# Editing a minibinder against a DUF3775 domain-containing protein

The target is a DUF3775 domain-containing protein from Rhodobacterales, possibly a single domain of it.

Target sequence: MLTLSPAVIATVILRARKFDAGVPSSGHARELRAFIASLNDDEKAELTAVMWIGRETFEPSELAEAIQTAKAEATVPTEDYLLGIPMLADHLEDGLNAMGVTLEEAEEDIFPSV

Starting minibinder, 89 residues: MSASERRKARLEELIEELQEKGGGPSSDEFLSELEELVESVPEEEFDEFKAAIKRQIRLVELKYGRALPEEVRKRILAIIRRVARRLGR

Co-folded model of the target and the binder:
């Protein structure tokens, strides 16, 4: 079961899509890197695991194993690794969907209804 | 070194070369050799070797801070699926 806040994943997806638009404003990459760097070890591991599930190098049923693998095999900062993944936003969204969470649902945690 | 250990060692070399070559025609030789290697794995060891392939992909990406080219990753996964189908998995 996913323990990472969907809002963290949604934030990364939304900011990563600004890269994919091909005309980044100054600082978008720096801001996303800083956001990911600010996450705790569990959040970083879960973000990496969701990306791996989206890329099919782990199955959705293996989420707990993927999280432990991300913690055990980290040899570079998570922010450096993830920002080098082409189509990061698509992979994260695919990973969310594979685990039964839509981006729309995750976005509601960022901008909760009043 | 056992035959299983030799296969894993060769796997590690092949994935590292694929990371360094960056895709395209220069990767075709290494992907062909990888397919032969996966085809050589005994049926009882296939699940472990499949996991080793996926682990090695993650390790080289983490080590060098960059992803395998998407075409290479997809071709590696296709090799795994083709051999799995032949084994009835």

The target site combines helices and loops. The helices supply aromatic W52 and Y81, basic R55, and acidic E65 and E73. The loops include a stretch bearing E56, T57, F58 and E62, another running from A74 to V76, and the nonpolar run I85, P86 and M87.

All structures here are modelled, and every effect on binding is a prediction drawn from them, with nothing measured. Each variant is made from, and compared with, the best design so far, called the current lead. At first this is the starting design, which has no reliable placement on the target.

## L77M

L77M — predicted call: about the same. Methionine offers a more flexible nonpolar side chain in binder helix 4, but neither version docks convincingly, so there are no contacts to compare. The starting design remains the current lead.

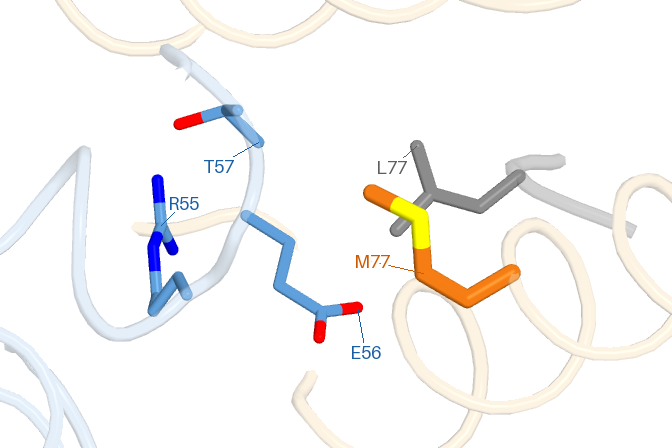
L77M, with the old side chain in gray, the new one in orange, and target R55, E56 and T57 in blue. Only one of the repeated predictions is pictured each time, with dashes for its possible hydrogen bonds; the text counts only contacts that most of the models share.

## E70H+R73F

If the binder undergoes E70H+R73F, its complex with the target is predicted to form more readily. A defined binding mode now appears, in which H70 of helix 4 rests against target P86 and M87, while F73 lies against target R55 and T57.

Rings plausibly suit these surfaces better than the charged groups they replace, and removing the arginine may relieve repulsion from target R55. This variant cannot divide the credit, and both edits enter the current lead.

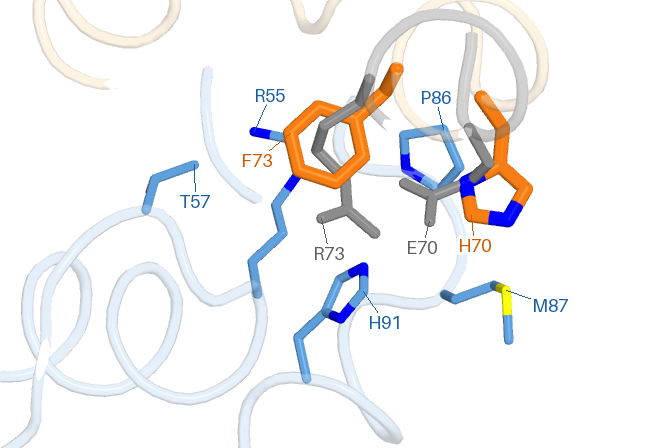
E70H and R73F with target R55, T57, P86 and M87.

## R58I

With R58I introduced, predicted affinity rises sharply. The arginine in binder helix 3 lies against target W52, T57 and F58 and hydrogen-bonds to the T57 backbone. Isoleucine gives up that bond and keeps the same neighbors, suggesting that this largely aromatic patch prefers a compact hydrocarbon to a charge.

Nearby, binder R55 gains contact with target F58 and salt bridges to target E62 and E65, which may supply part of the benefit. R58I is carried forward.

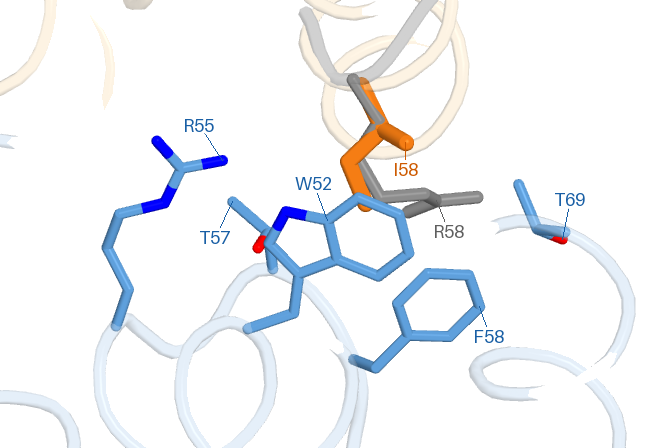
R58I with target W52, T57 and F58.

## K50E+L77M

Incorporating K50E+L77M is expected to boost affinity. Where binder L77 only grazes target R55, M77 settles against target E56, perhaps through its longer reach. Position 50, in helix 3, has no lasting target contact before or after, and binder K63 loses a backbone hydrogen bond to target T75.

Only the methionine adds a contact, but an indirect contribution from K50E cannot be excluded. Both edits join the current lead.

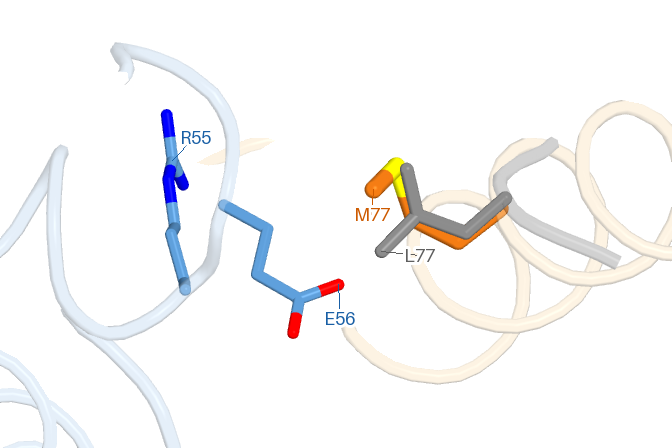
L77M with target R55 and E56.

## L59Y+E61R

The L59Y+E61R pair severely compromises predicted affinity. In helix 3 of the current lead, L59 touches target E73, while E61 forms a salt bridge with target R55 and both touches and hydrogen-bonds to target Y81. Neither replacement holds a contact, and the binder adopts a different pose.

Reversing the charge opposite target R55 is a likely cause, although the bulkier tyrosine may contribute. Neither edit is kept.

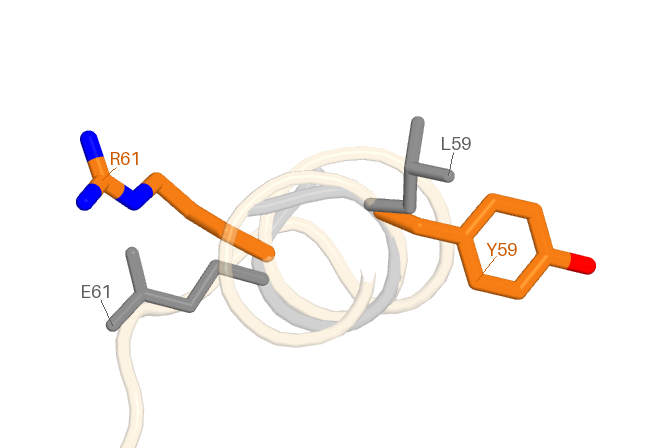
L59Y and E61R, with the old binder laid onto the new pose.

## E61L

E61L — predicted call: far worse. Leucine is close to glutamate in size but can neither pair with target R55 nor accept a hydrogen bond from target Y81. The binder no longer finds a dependable placement, which suggests that these polar interactions help fix its orientation. The current lead keeps E61.

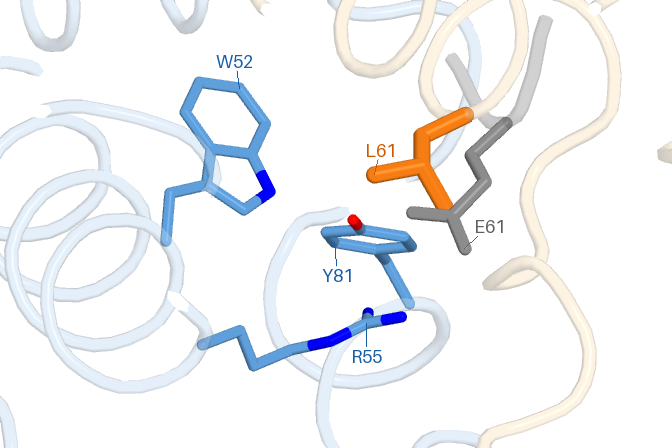
E61L with target W52, R55 and Y81.

## K54L+I58Q

If the binder undergoes K54L+I58Q, the complex is expected to form less readily. K54, in helix 3, lies along target E56 and T57 and hydrogen-bonds to the E56 backbone; leucine retains only the T57 contact. Q58 keeps the neighbors of isoleucine and adds hydrogen bonding to target T57.

Elsewhere, binder L62 reaches target A74 and binder K63 regains its bond to target T75, while M77 leaves target E56. The new bonds may not repay the lost E56 contacts and the cost of removing water from an amide. Both edits are dropped.

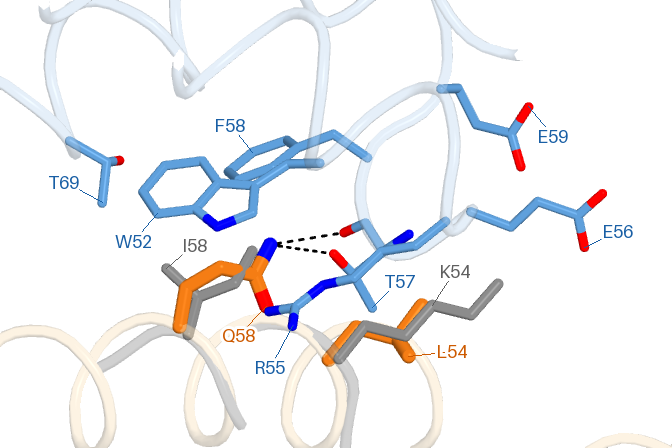
K54L and I58Q with target W52, E56, T57 and F58.

## I58R+M77R

With I58R+M77R introduced, modelled affinity falls steeply. R58 recovers its hydrogen bond to the target T57 backbone, and R77 turns the methionine's contact with target E56 into a salt bridge. Binder R55, however, loses its bridge to target E65.

Returning a charge to the aromatic patch may outweigh the added polar bonds, though the edits are not separated here. The current lead stands.

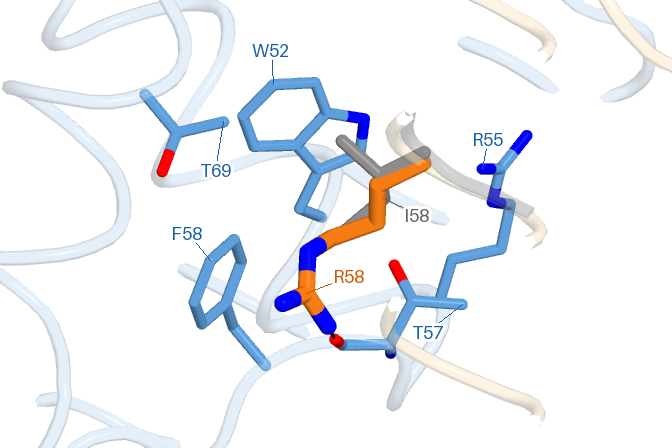
I58R with target W52, T57 and F58.

## L62A+F73R

Incorporating L62A+F73R is predicted to reduce affinity greatly. L62, in helix 3, nestles among target W52, E73 and Y81, with a backbone hydrogen bond to target T75; the much smaller alanine touches only target V76. Binder R73 hydrogen-bonds to the backbone of target R55 but brings like charges together.

The pose shifts. Binder K54 trades its bond to target E56 for contacts with target F58 and E62, binder E50 approaches that same acidic E62, and binder R55 loses target E65. Lost nonpolar contact and repulsion probably both matter. Neither edit is retained.

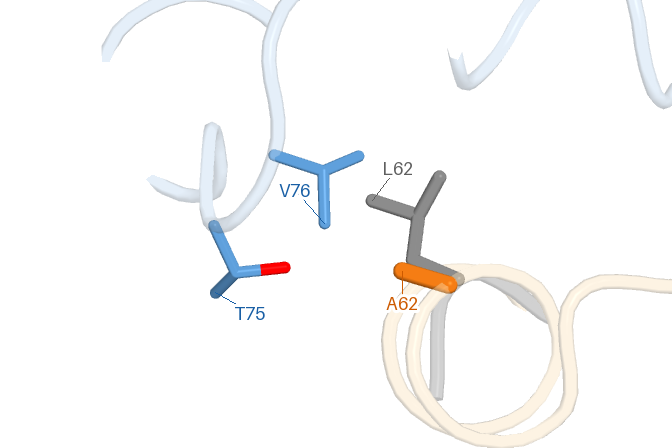
L62A with target T75 and V76, the old binder laid onto the new pose.

## E61Y

The E61Y edit severely compromises computed affinity. Tyrosine can form hydrogen bonds, but it is bulky and lacks the negative charge that pairs glutamate with target R55. As with leucine, no trustworthy docking remains, strengthening the case for a carboxylate here. E61 stays.

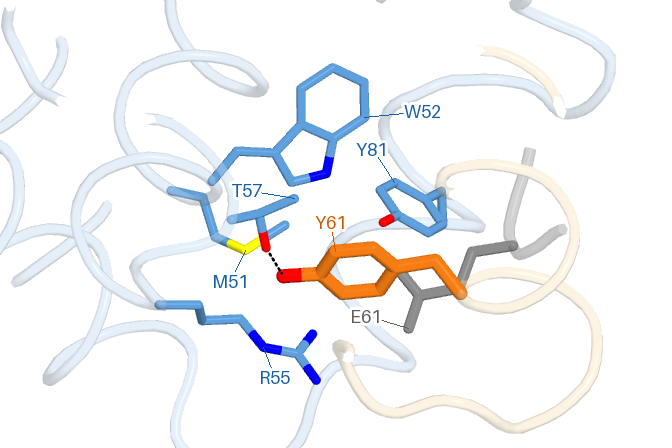
E61Y with target W52, R55 and Y81.

## K54L+A67S

K54L+A67S — predicted call: worse. Leucine again gives up the lysine's hold on target E56. In the binder loop between helices 3 and 4, S67 preserves alanine's contact with target I85 and adds a hydrogen bond to the target G84 backbone. Binder K63 also bonds to target T75.

Both variants containing K54L fall behind, which implicates the loss of lysine without isolating it. The current lead is unchanged.

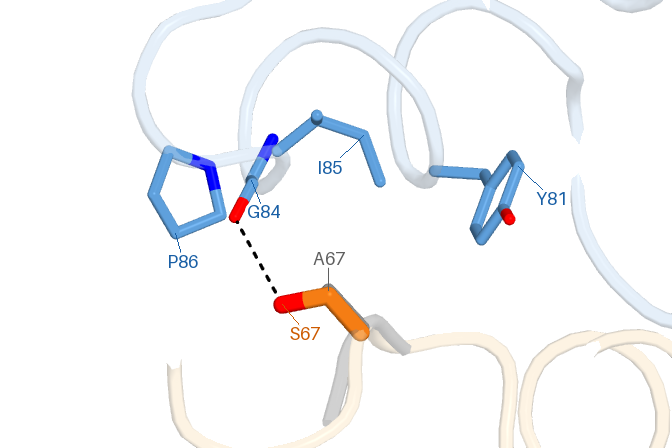
A67S with target Y81, G84, I85 and P86.

## I58V+G65W

If the binder undergoes I58V+G65W, the complex is predicted to form far less readily. Valine, a carbon smaller than isoleucine, still reaches target W52 but loses T57 and F58. In the binder loop, G65 brushes target T75, V76 and Y81, whereas tryptophan meets only V76.

An underfilled patch, a strained loop or both could account for the result. The pair is discarded.

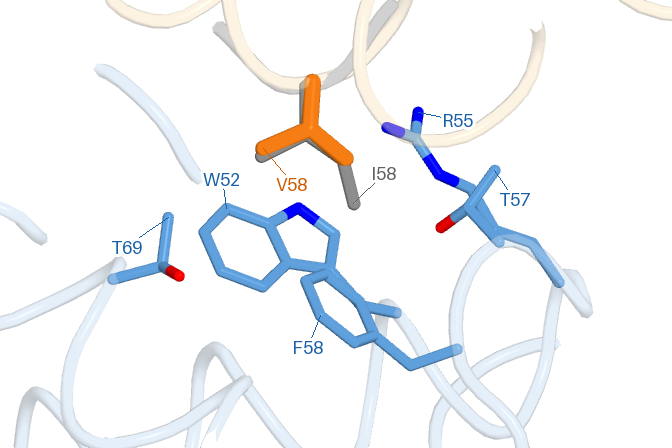
I58V with target W52, T57 and F58.

## F73R

With F73R introduced, predicted affinity falls. Arginine still lies against target R55, but it sets a positive charge beside that residue and loses phenylalanine's contact with target T57. Binder H70 also parts from target M87, although K63 regains its bond to target T75.

This lone reversal shows that F73 contributes in its own right, probably by covering target R55 without repelling it. The current lead keeps F73.

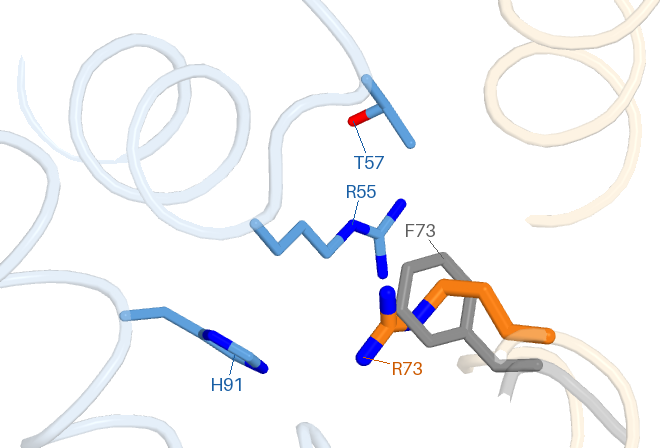
F73R with target R55, T57 and H91.

## R55H+F73E

Incorporating R55H+F73E is expected to reduce affinity sharply. Histidine, shorter and mostly neutral, keeps binder R55's contact with target F58 but loses the salt bridges to target E62 and E65 and the hydrogen bond to the T57 backbone. Binder E73 exchanges the ring's contacts for a salt bridge with target R55, and M77 leaves target E56.

The new charge pair appears to be poor compensation for these losses. Neither edit is kept.

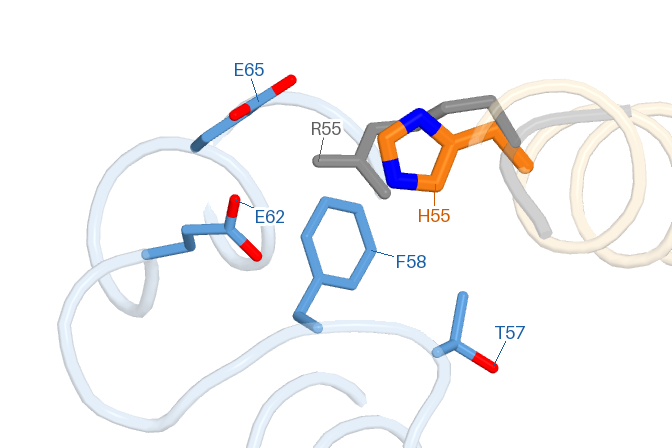
Binder R55H with target T57, F58, E62 and E65.

## I58R

The I58R edit greatly compromises predicted affinity. Arginine touches target W52, T57 and F58, as isoleucine does, and adds its hydrogen bond to the T57 backbone. Although K63 recovers its bond to target T75, binder R55, H70 and M77 lose target E65, M87 and E56, respectively.

A poor fit at this position seems to unsettle both contacting helices. I58 stays.

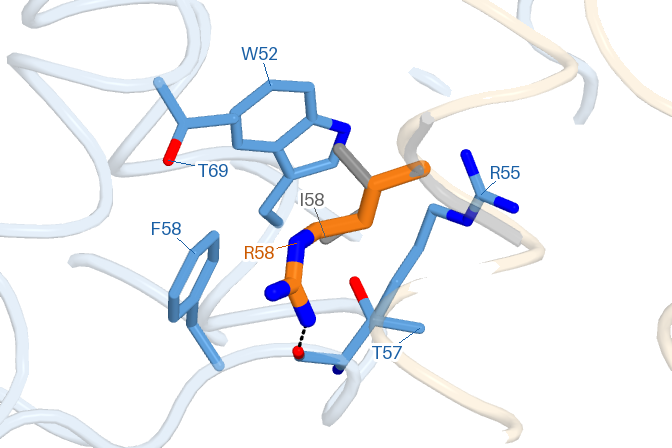
I58R with target W52, T57, F58 and T69.

## R55H+I58W

R55H+I58W — predicted call: far worse. Histidine again forfeits the arginine's salt bridges and hydrogen bond. W58 keeps target W52 and F58 but exchanges T57 for T69, while binder I57 picks up target T57. Binder L59, H70 and M77 lose target E73, M87 and E56, respectively.

The indole may be too large for the patch, but its effect cannot be separated from that of R55H. The current lead stands.

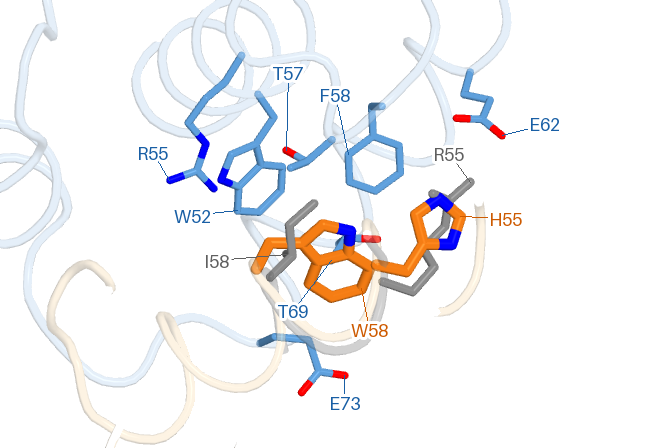
Binder R55H and I58W with target W52, T57, F58, E62 and T69.

## G65S

If the binder undergoes G65S, the complex is expected to form less readily. Glycine's glancing contacts with target T75, V76 and Y81 give way to firmer contact with V76 alone. The contacts do not clearly explain the loss; the loop may need a backbone shape that glycine adopts more easily. G65 is retained.

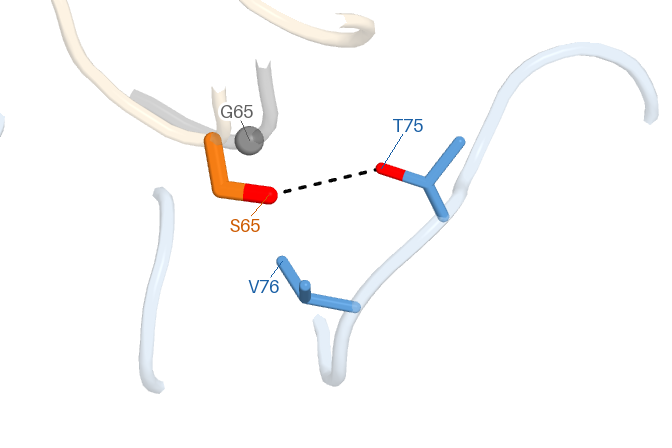
G65S with target T75 and V76.

## The resulting design

The best design overall carries K50E+R58I+E70H+R73F+L77M. It is predicted to bind far better than the start, and its interface is modelled with confidence.

Final sequence: MSASERRKARLEELIEELQEKGGGPSSDEFLSELEELVESVPEEEFDEFEAAIKRQIILVELKYGRALPHEVFKRIMAIIRRVARRLGR

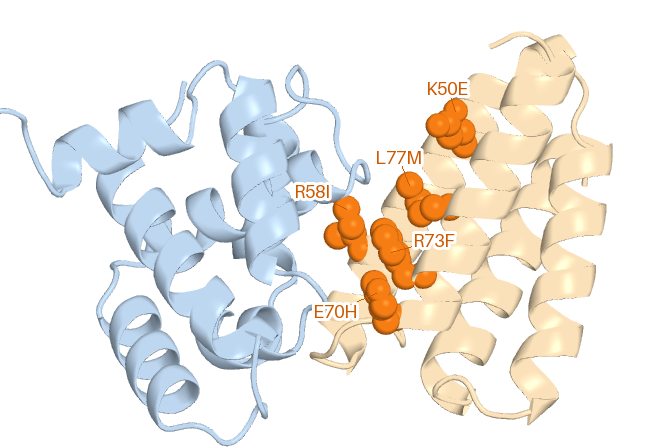
The whole final complex, with the target in pale blue, the binder in pale orange, and side chains that differ from the start as orange spheres.

## What this target wants from a binder

In binder helix 3, the predictions favor nonpolar contacts flanked by matched charges. The clearest preferences are isoleucine at 58, against target W52, T57 and F58, and glutamate at 61, facing target R55 and Y81. Paired edits also support, less directly, lysine at 54 for the target E56 backbone, arginine at 55 for target E62 and E65, leucine at 59 for target E73, and leucine at 62 for target W52 and Y81.

In the binder loop, the predictions favor glycine at 65, and in helix 4 they favor phenylalanine at 73, over target R55 and T57. Histidine at 70, beside target P86 and M87, and methionine at 77, beside target E56, belong to improving pairs, though neither shows a benefit in isolation.

The predictions disfavor arginine at binder positions 58 and 73, loss of the carboxylate at 61, and a side chain at 65. They also warn against trading a snug fit or an established polar network for a new hydrogen bond or salt bridge, since several variants gain such bonds and are still predicted to bind less well.